The starting design is a helical minibinder of 88 residues that lays its second helix across the target, a DNA repair protein MmcB-related protein from Pseudomonadota, with its third helix helping from the side. All structures and binding effects described here come from computation, not measurement.

The target: MTDDPSSVTNPYAAAGPAEKTRDYERARAILRGTQRLLRSLDFESVSEVSLANGRRADVLSIRRDGQIWIVEIKSSIADFRADQKWPEYRDYCDALLFAVAPDFPTEILPVDTGLILADAYAGEMVRTPPHHPLTTVRRKAVTLALARTASMRLHAELDPGFGTE

The starting binder: SAFEALQRKLDEAERVLREVVENLDRYTAEELEAEKDRLMHKFSQAYLKAVRKPGALTPEEIEELEKRRERLDRWAEAIIREIRRRRR

The binder's Asp37 forms salt bridges with the target's helical Arg32 and Arg36, while its Met40, His41 and Ser44 gather around Tyr121, on a target loop. Further along, binder Tyr47, Leu48 and Val51 meet a patch including the target's Pro102 and Leu117, and binder Lys49 and Arg52 pair with target Glu124. Each variant alters the binder and is compared with the current lead, initially this design.

Would one expect p.Arg52Val to weaken binding? No, better binding is predicted, and the variant becomes the lead. Arginine in the second helix made a salt bridge to target Glu124 and a hydrogen bond to the Met125 backbone. Valine gives up both and nestles against the target's Leu117, Glu124 and Val126. Covering this greasy strand surface is probably worth more than exposed polar bonds, which compete with water.

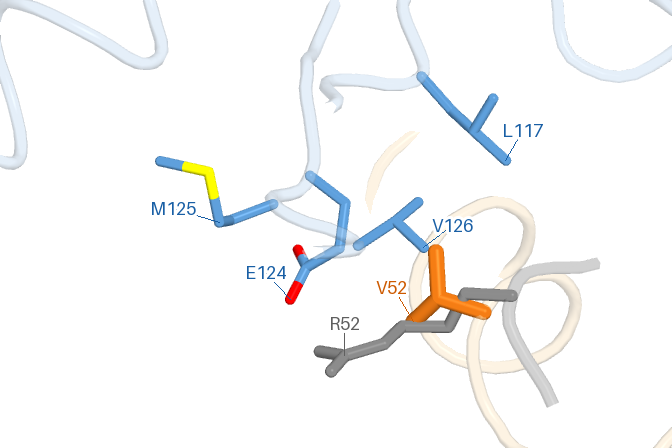
The p.Arg52Val site, with the old side chain in gray, the new one in orange, and target Leu117, Glu124, Met125 and Val126 in blue. These views use one predicted model apiece and draw its polar contacts as dashes; only those that persist from model to model count as bonds in the text.

Is p.Met40Ile/p.Val52Leu a better binder than the current lead? No, it is predicted to be far poorer. Ile40 still touches target Tyr121, and Leu52 keeps Leu117 and Val126 but loses Glu124. Binder Ser44 and Val51 also lose packing. The new shapes may fit less well, though neither substitution can be blamed alone.

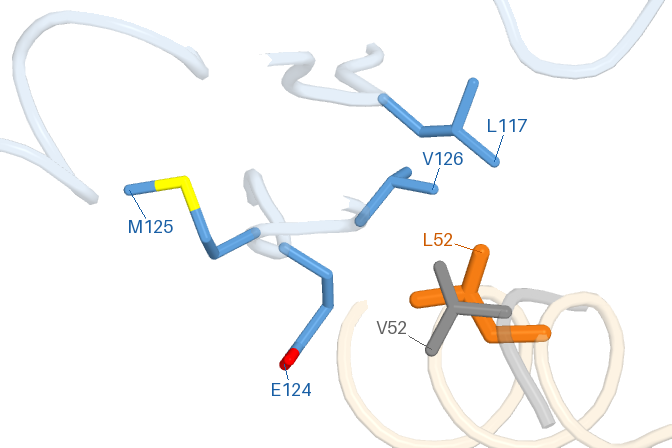
The p.Val52Leu substitution beside target Leu117, Glu124, Met125 and Val126.

Does p.Gln45Lys leave binding intact? Yes, the prediction is essentially unchanged, and the lead stays. Both side chains only graze target Ala122 from the second helix, so the added charge seems to have little to act on.

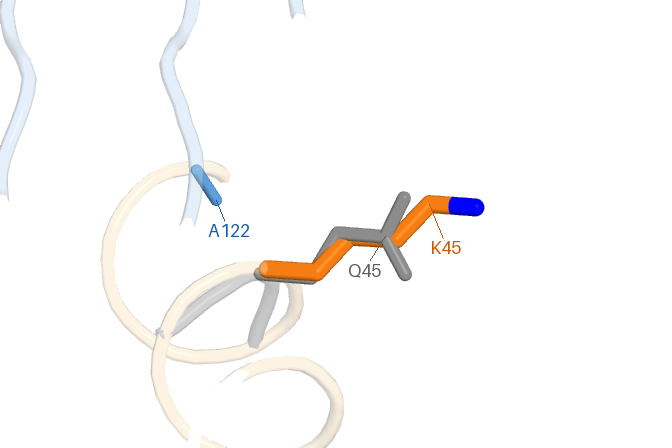
The p.Gln45Lys substitution and target Ala122.

Which way does affinity move with p.Asp37Gln/p.Ala76Tyr? Downward, in the prediction. Gln37 hydrogen-bonds to target Arg36 and touches Tyr121, but a neutral amide cannot replace aspartate's salt bridges to Arg32 and Arg36. In the third helix, Ala76 brushed target Tyr121, whereas tyrosine finds no steady partner, and binder Arg69 loses its salt bridge to target Asp119. The lost charge pairs are a plausible cause, and the variant is dropped.

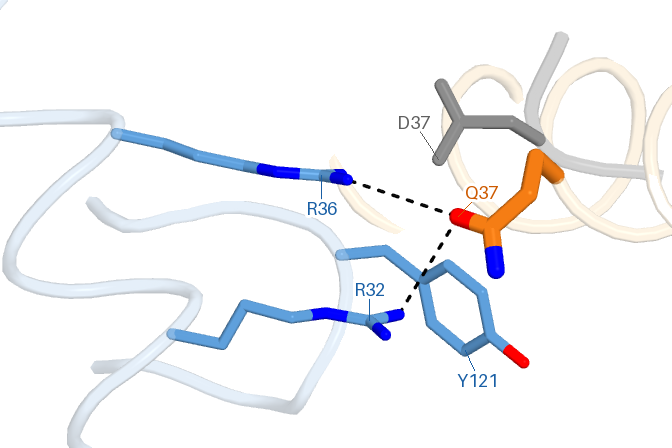
The p.Asp37Gln substitution with target Arg32, Arg36 and Tyr121.

Should p.Tyr47Phe bind less well than the current lead? No, comparable binding is expected, so tyrosine stays. Either ring rests on target Pro102, suggesting that the hydroxyl contributes little.

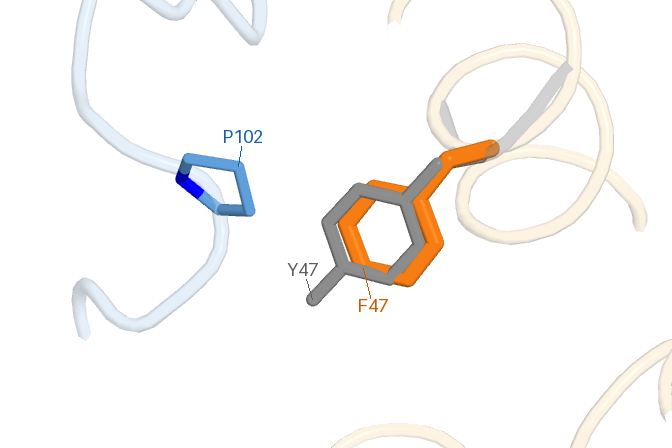
The p.Tyr47Phe substitution next to target Pro102.

Does p.Leu48Lys/p.Glu66Asp make a better binder? No, a far poorer one is predicted, and the model cannot place it with confidence. Leu48 sat mid-interface against the target's Pro102, Leu117, Ala122 and Gly123, while Glu66, in the third helix, hardly reached Pro102. Burying a charge in leucine's nonpolar seat is the likelier problem, although the pair is not separated.

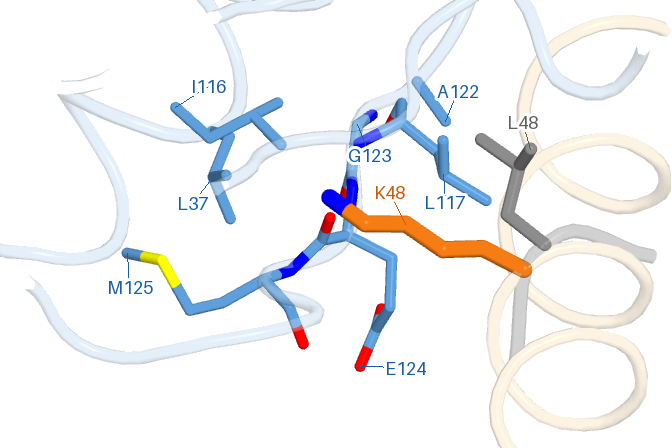
The p.Leu48Lys substitution laid onto the earlier design's pose, with target residues including Leu117, Ala122 and Gly123.

Is binding preserved with p.Lys49Met/p.Ala76Ile? No, it is predicted to suffer. Methionine only skims target Glu124, where lysine made a salt bridge, and Ile76 has no lasting contact to replace alanine's light touch on target Tyr121. Another charge pair seems to have been surrendered for little return, and the lead is unchanged.

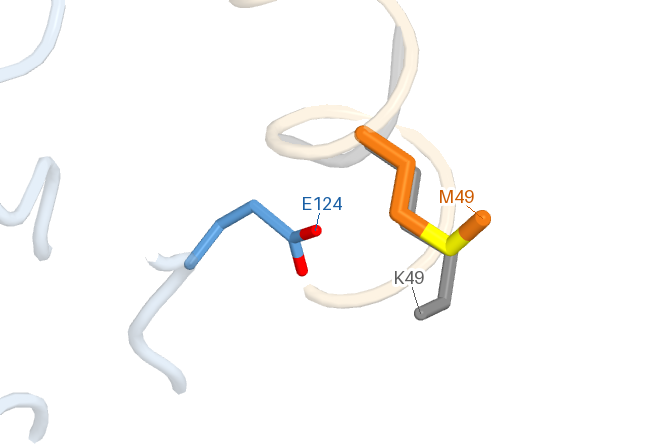
The p.Lys49Met substitution and target Glu124.

Where does p.Glu66Phe take the affinity? Upward, by prediction, making this the new lead. Glutamate scarcely touched target Pro102 and, in the starting model, lay near the like-charged Asp103. Phenylalanine packs against Asp103 instead. Swapping an acid for a broad neutral ring probably suits this loop, even though binder Leu48 and Val51 slip away from target Leu117.

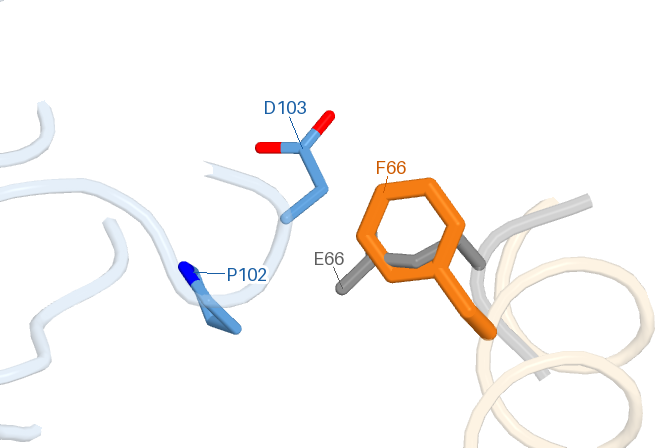
The p.Glu66Phe substitution beside target Pro102 and Asp103.

Would one anticipate weaker binding from p.Lys36Glu/p.Val51Leu? No, it is predicted to be stronger, and both substitutions are carried forward. Binder Lys36 sat near the target's positive Arg32, whereas glutamate removes that repulsion and both packs against and hydrogen-bonds to Tyr121. Val51 barely met target Leu117, while the longer leucine reaches Pro102, which binder Phe66 now touches too. Either or both could explain the gain.

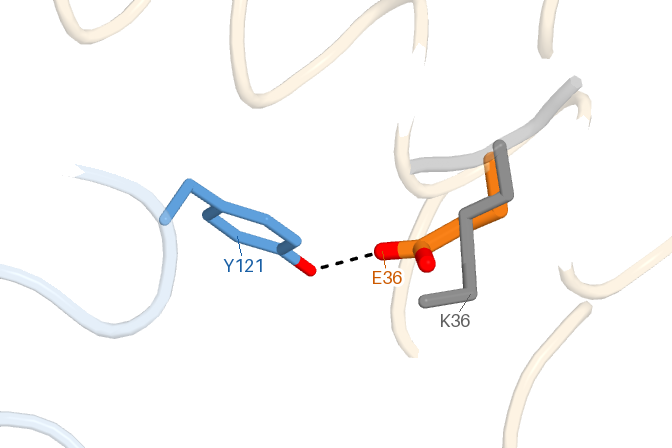
The p.Lys36Glu substitution with target Tyr121.

Does p.Gln45Lys/p.Arg69Lys outdo the current lead? No, their predicted binding is on par, so the lead stands. Position 45 still just brushes target Ala122, and Lys69 keeps arginine's salt bridge from the third helix to target Asp119. Either positive side chain appears to serve.

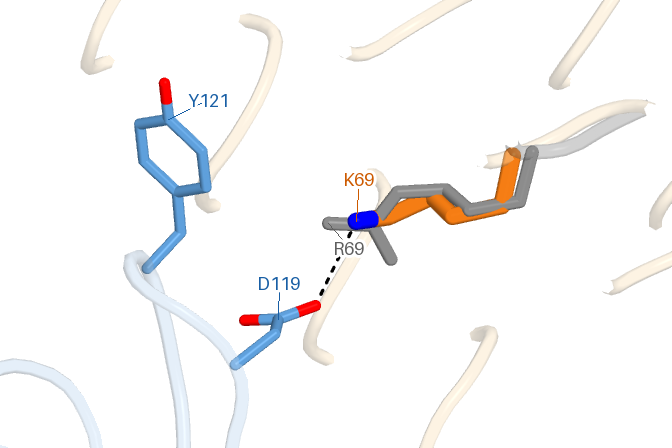
The p.Arg69Lys substitution near target Asp119 and Tyr121.

Does binding hold up under p.Met40Ile/p.Ser44Pro? No, it is predicted to fall sharply. Both new residues touch target Tyr121, but serine's hydrogen bond to Asp119 is gone. Binder Leu51 and Phe66 also leave target Pro102, and Val52 leaves Leu117. Proline may distort the second helix and lift these distant contacts, though isoleucine could share the blame.

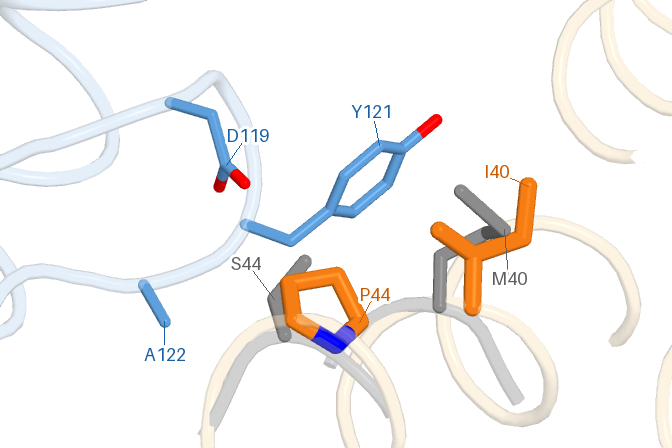
The p.Ser44Pro and p.Met40Ile substitutions with target Asp119, Tyr121 and Ala122.

How does affinity respond to p.Gln45Val? The predicted value stays put, as does the lead. Valine, like glutamine and lysine, makes only glancing contact with target Ala122, as one would expect of a tolerant position on the rim.

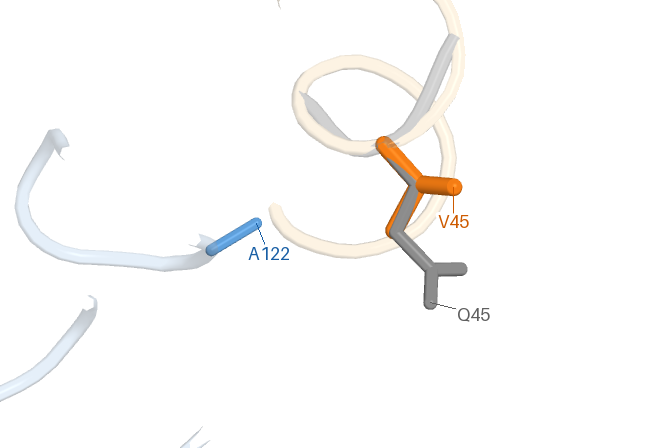
The p.Gln45Val substitution by target Ala122, with the old binder laid onto the new pose.

Would p.Ala76Ser be expected to bind less well? No, similar binding is predicted, and alanine is retained. Serine turns a faint contact with target Tyr121 into a hydrogen bond, which may simply replace one with water.

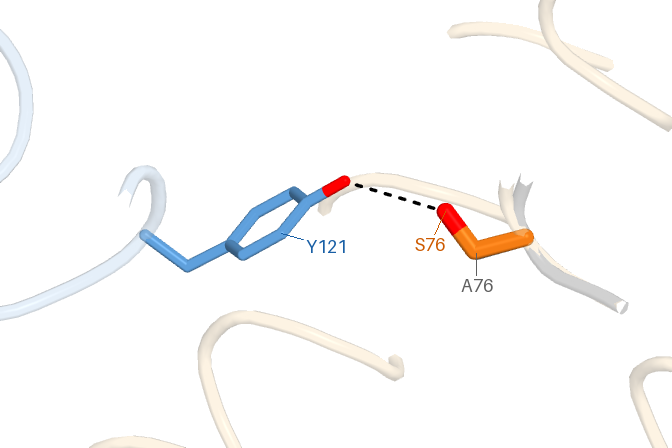
The p.Ala76Ser substitution by target Tyr121, with the old binder laid onto the new pose.

Is p.Met40Tyr/p.Ser44Tyr an improvement on the current lead? No, it is predicted to bind far more poorly. Tyr40 lies against target Tyr121 as methionine did, and Tyr44 presses on Asp119 and Tyr121 without serine's hydrogen bond. The same distant contacts with target Pro102 and Leu117 vanish as with proline, suggesting that the bulky rings prop the helix away.

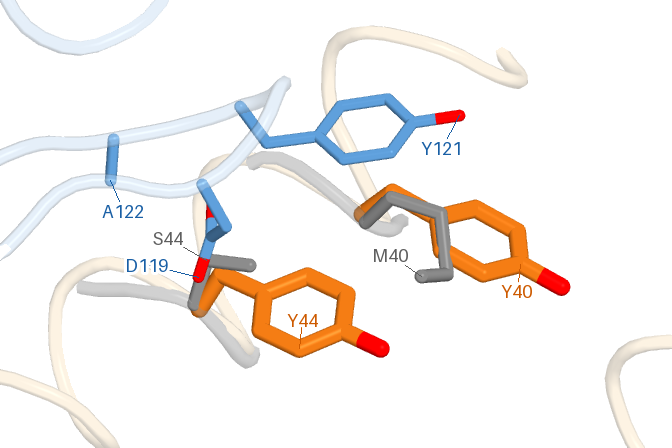
The p.Ser44Tyr and p.Met40Tyr substitutions with target Asp119, Tyr121 and Ala122.

Does p.Ser44Glu/p.Phe66Met leave binding intact? No, predicted binding is badly impaired, and no reliable binding arrangement emerges. Glutamate would put a negative charge beside target Asp119, where serine made a hydrogen bond, and methionine removes the ring that covered Pro102 and Asp103. Both could hurt, and neither is kept.

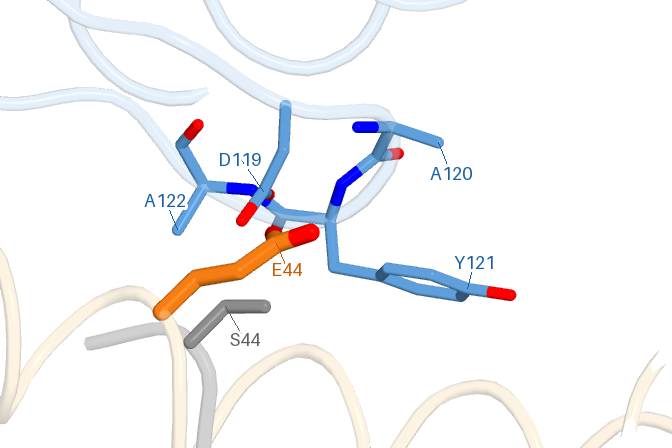
The p.Ser44Glu substitution laid onto the earlier design's pose, with target Asp119, Ala120, Tyr121 and Ala122.

The best design overall is p.Lys36Glu/p.Val51Leu/p.Arg52Val/p.Glu66Phe, with a confidently modelled interface and far better predicted binding than the start.

Its sequence: SAFEALQRKLDEAERVLREVVENLDRYTAEELEAEEDRLMHKFSQAYLKALVKPGALTPEEIEELFKRRERLDRWAEAIIREIRRRRR

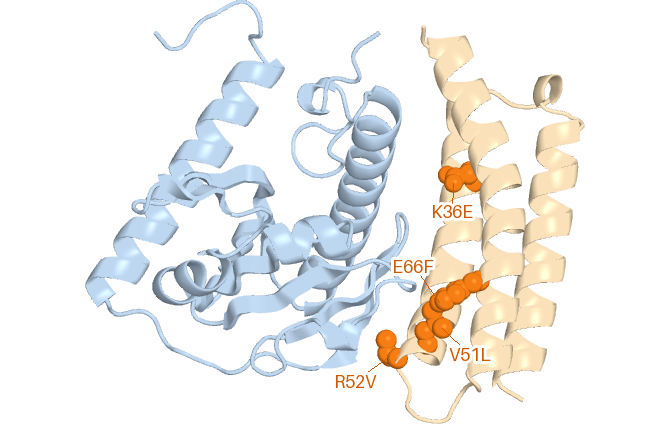
The whole final complex, with the target in pale blue, the binder in pale orange and side chains that differ from the start as orange spheres.

For this target, the predictions favor nonpolar cover flanked by matched charges. The binder's Val52 covers target Leu117 and Val126, its Leu48 lies over Ala122 and Gly123, and its Leu51 and Phe66 meet the Pro102 loop. Acids at binder positions 36 and 37 suit the region around target Tyr121, Arg32 and Arg36, while Lys49 and a positive residue at 69 answer target Glu124 and Asp119. Around target Tyr121, the predictions favor keeping Met40, the backbone hydrogen bond from His41, and a small Ser44 bonded to Asp119. Position 45 is flexible, 47 accepts either ring tried, and 76 takes alanine or serine.

The changes to avoid, all inferred from paired substitutions, are proline, bulk or an acid at binder position 44, branching or a ring at 40, a charge at 48, leucine at 52, large residues at 76, and loss of the charges at 37 and 49.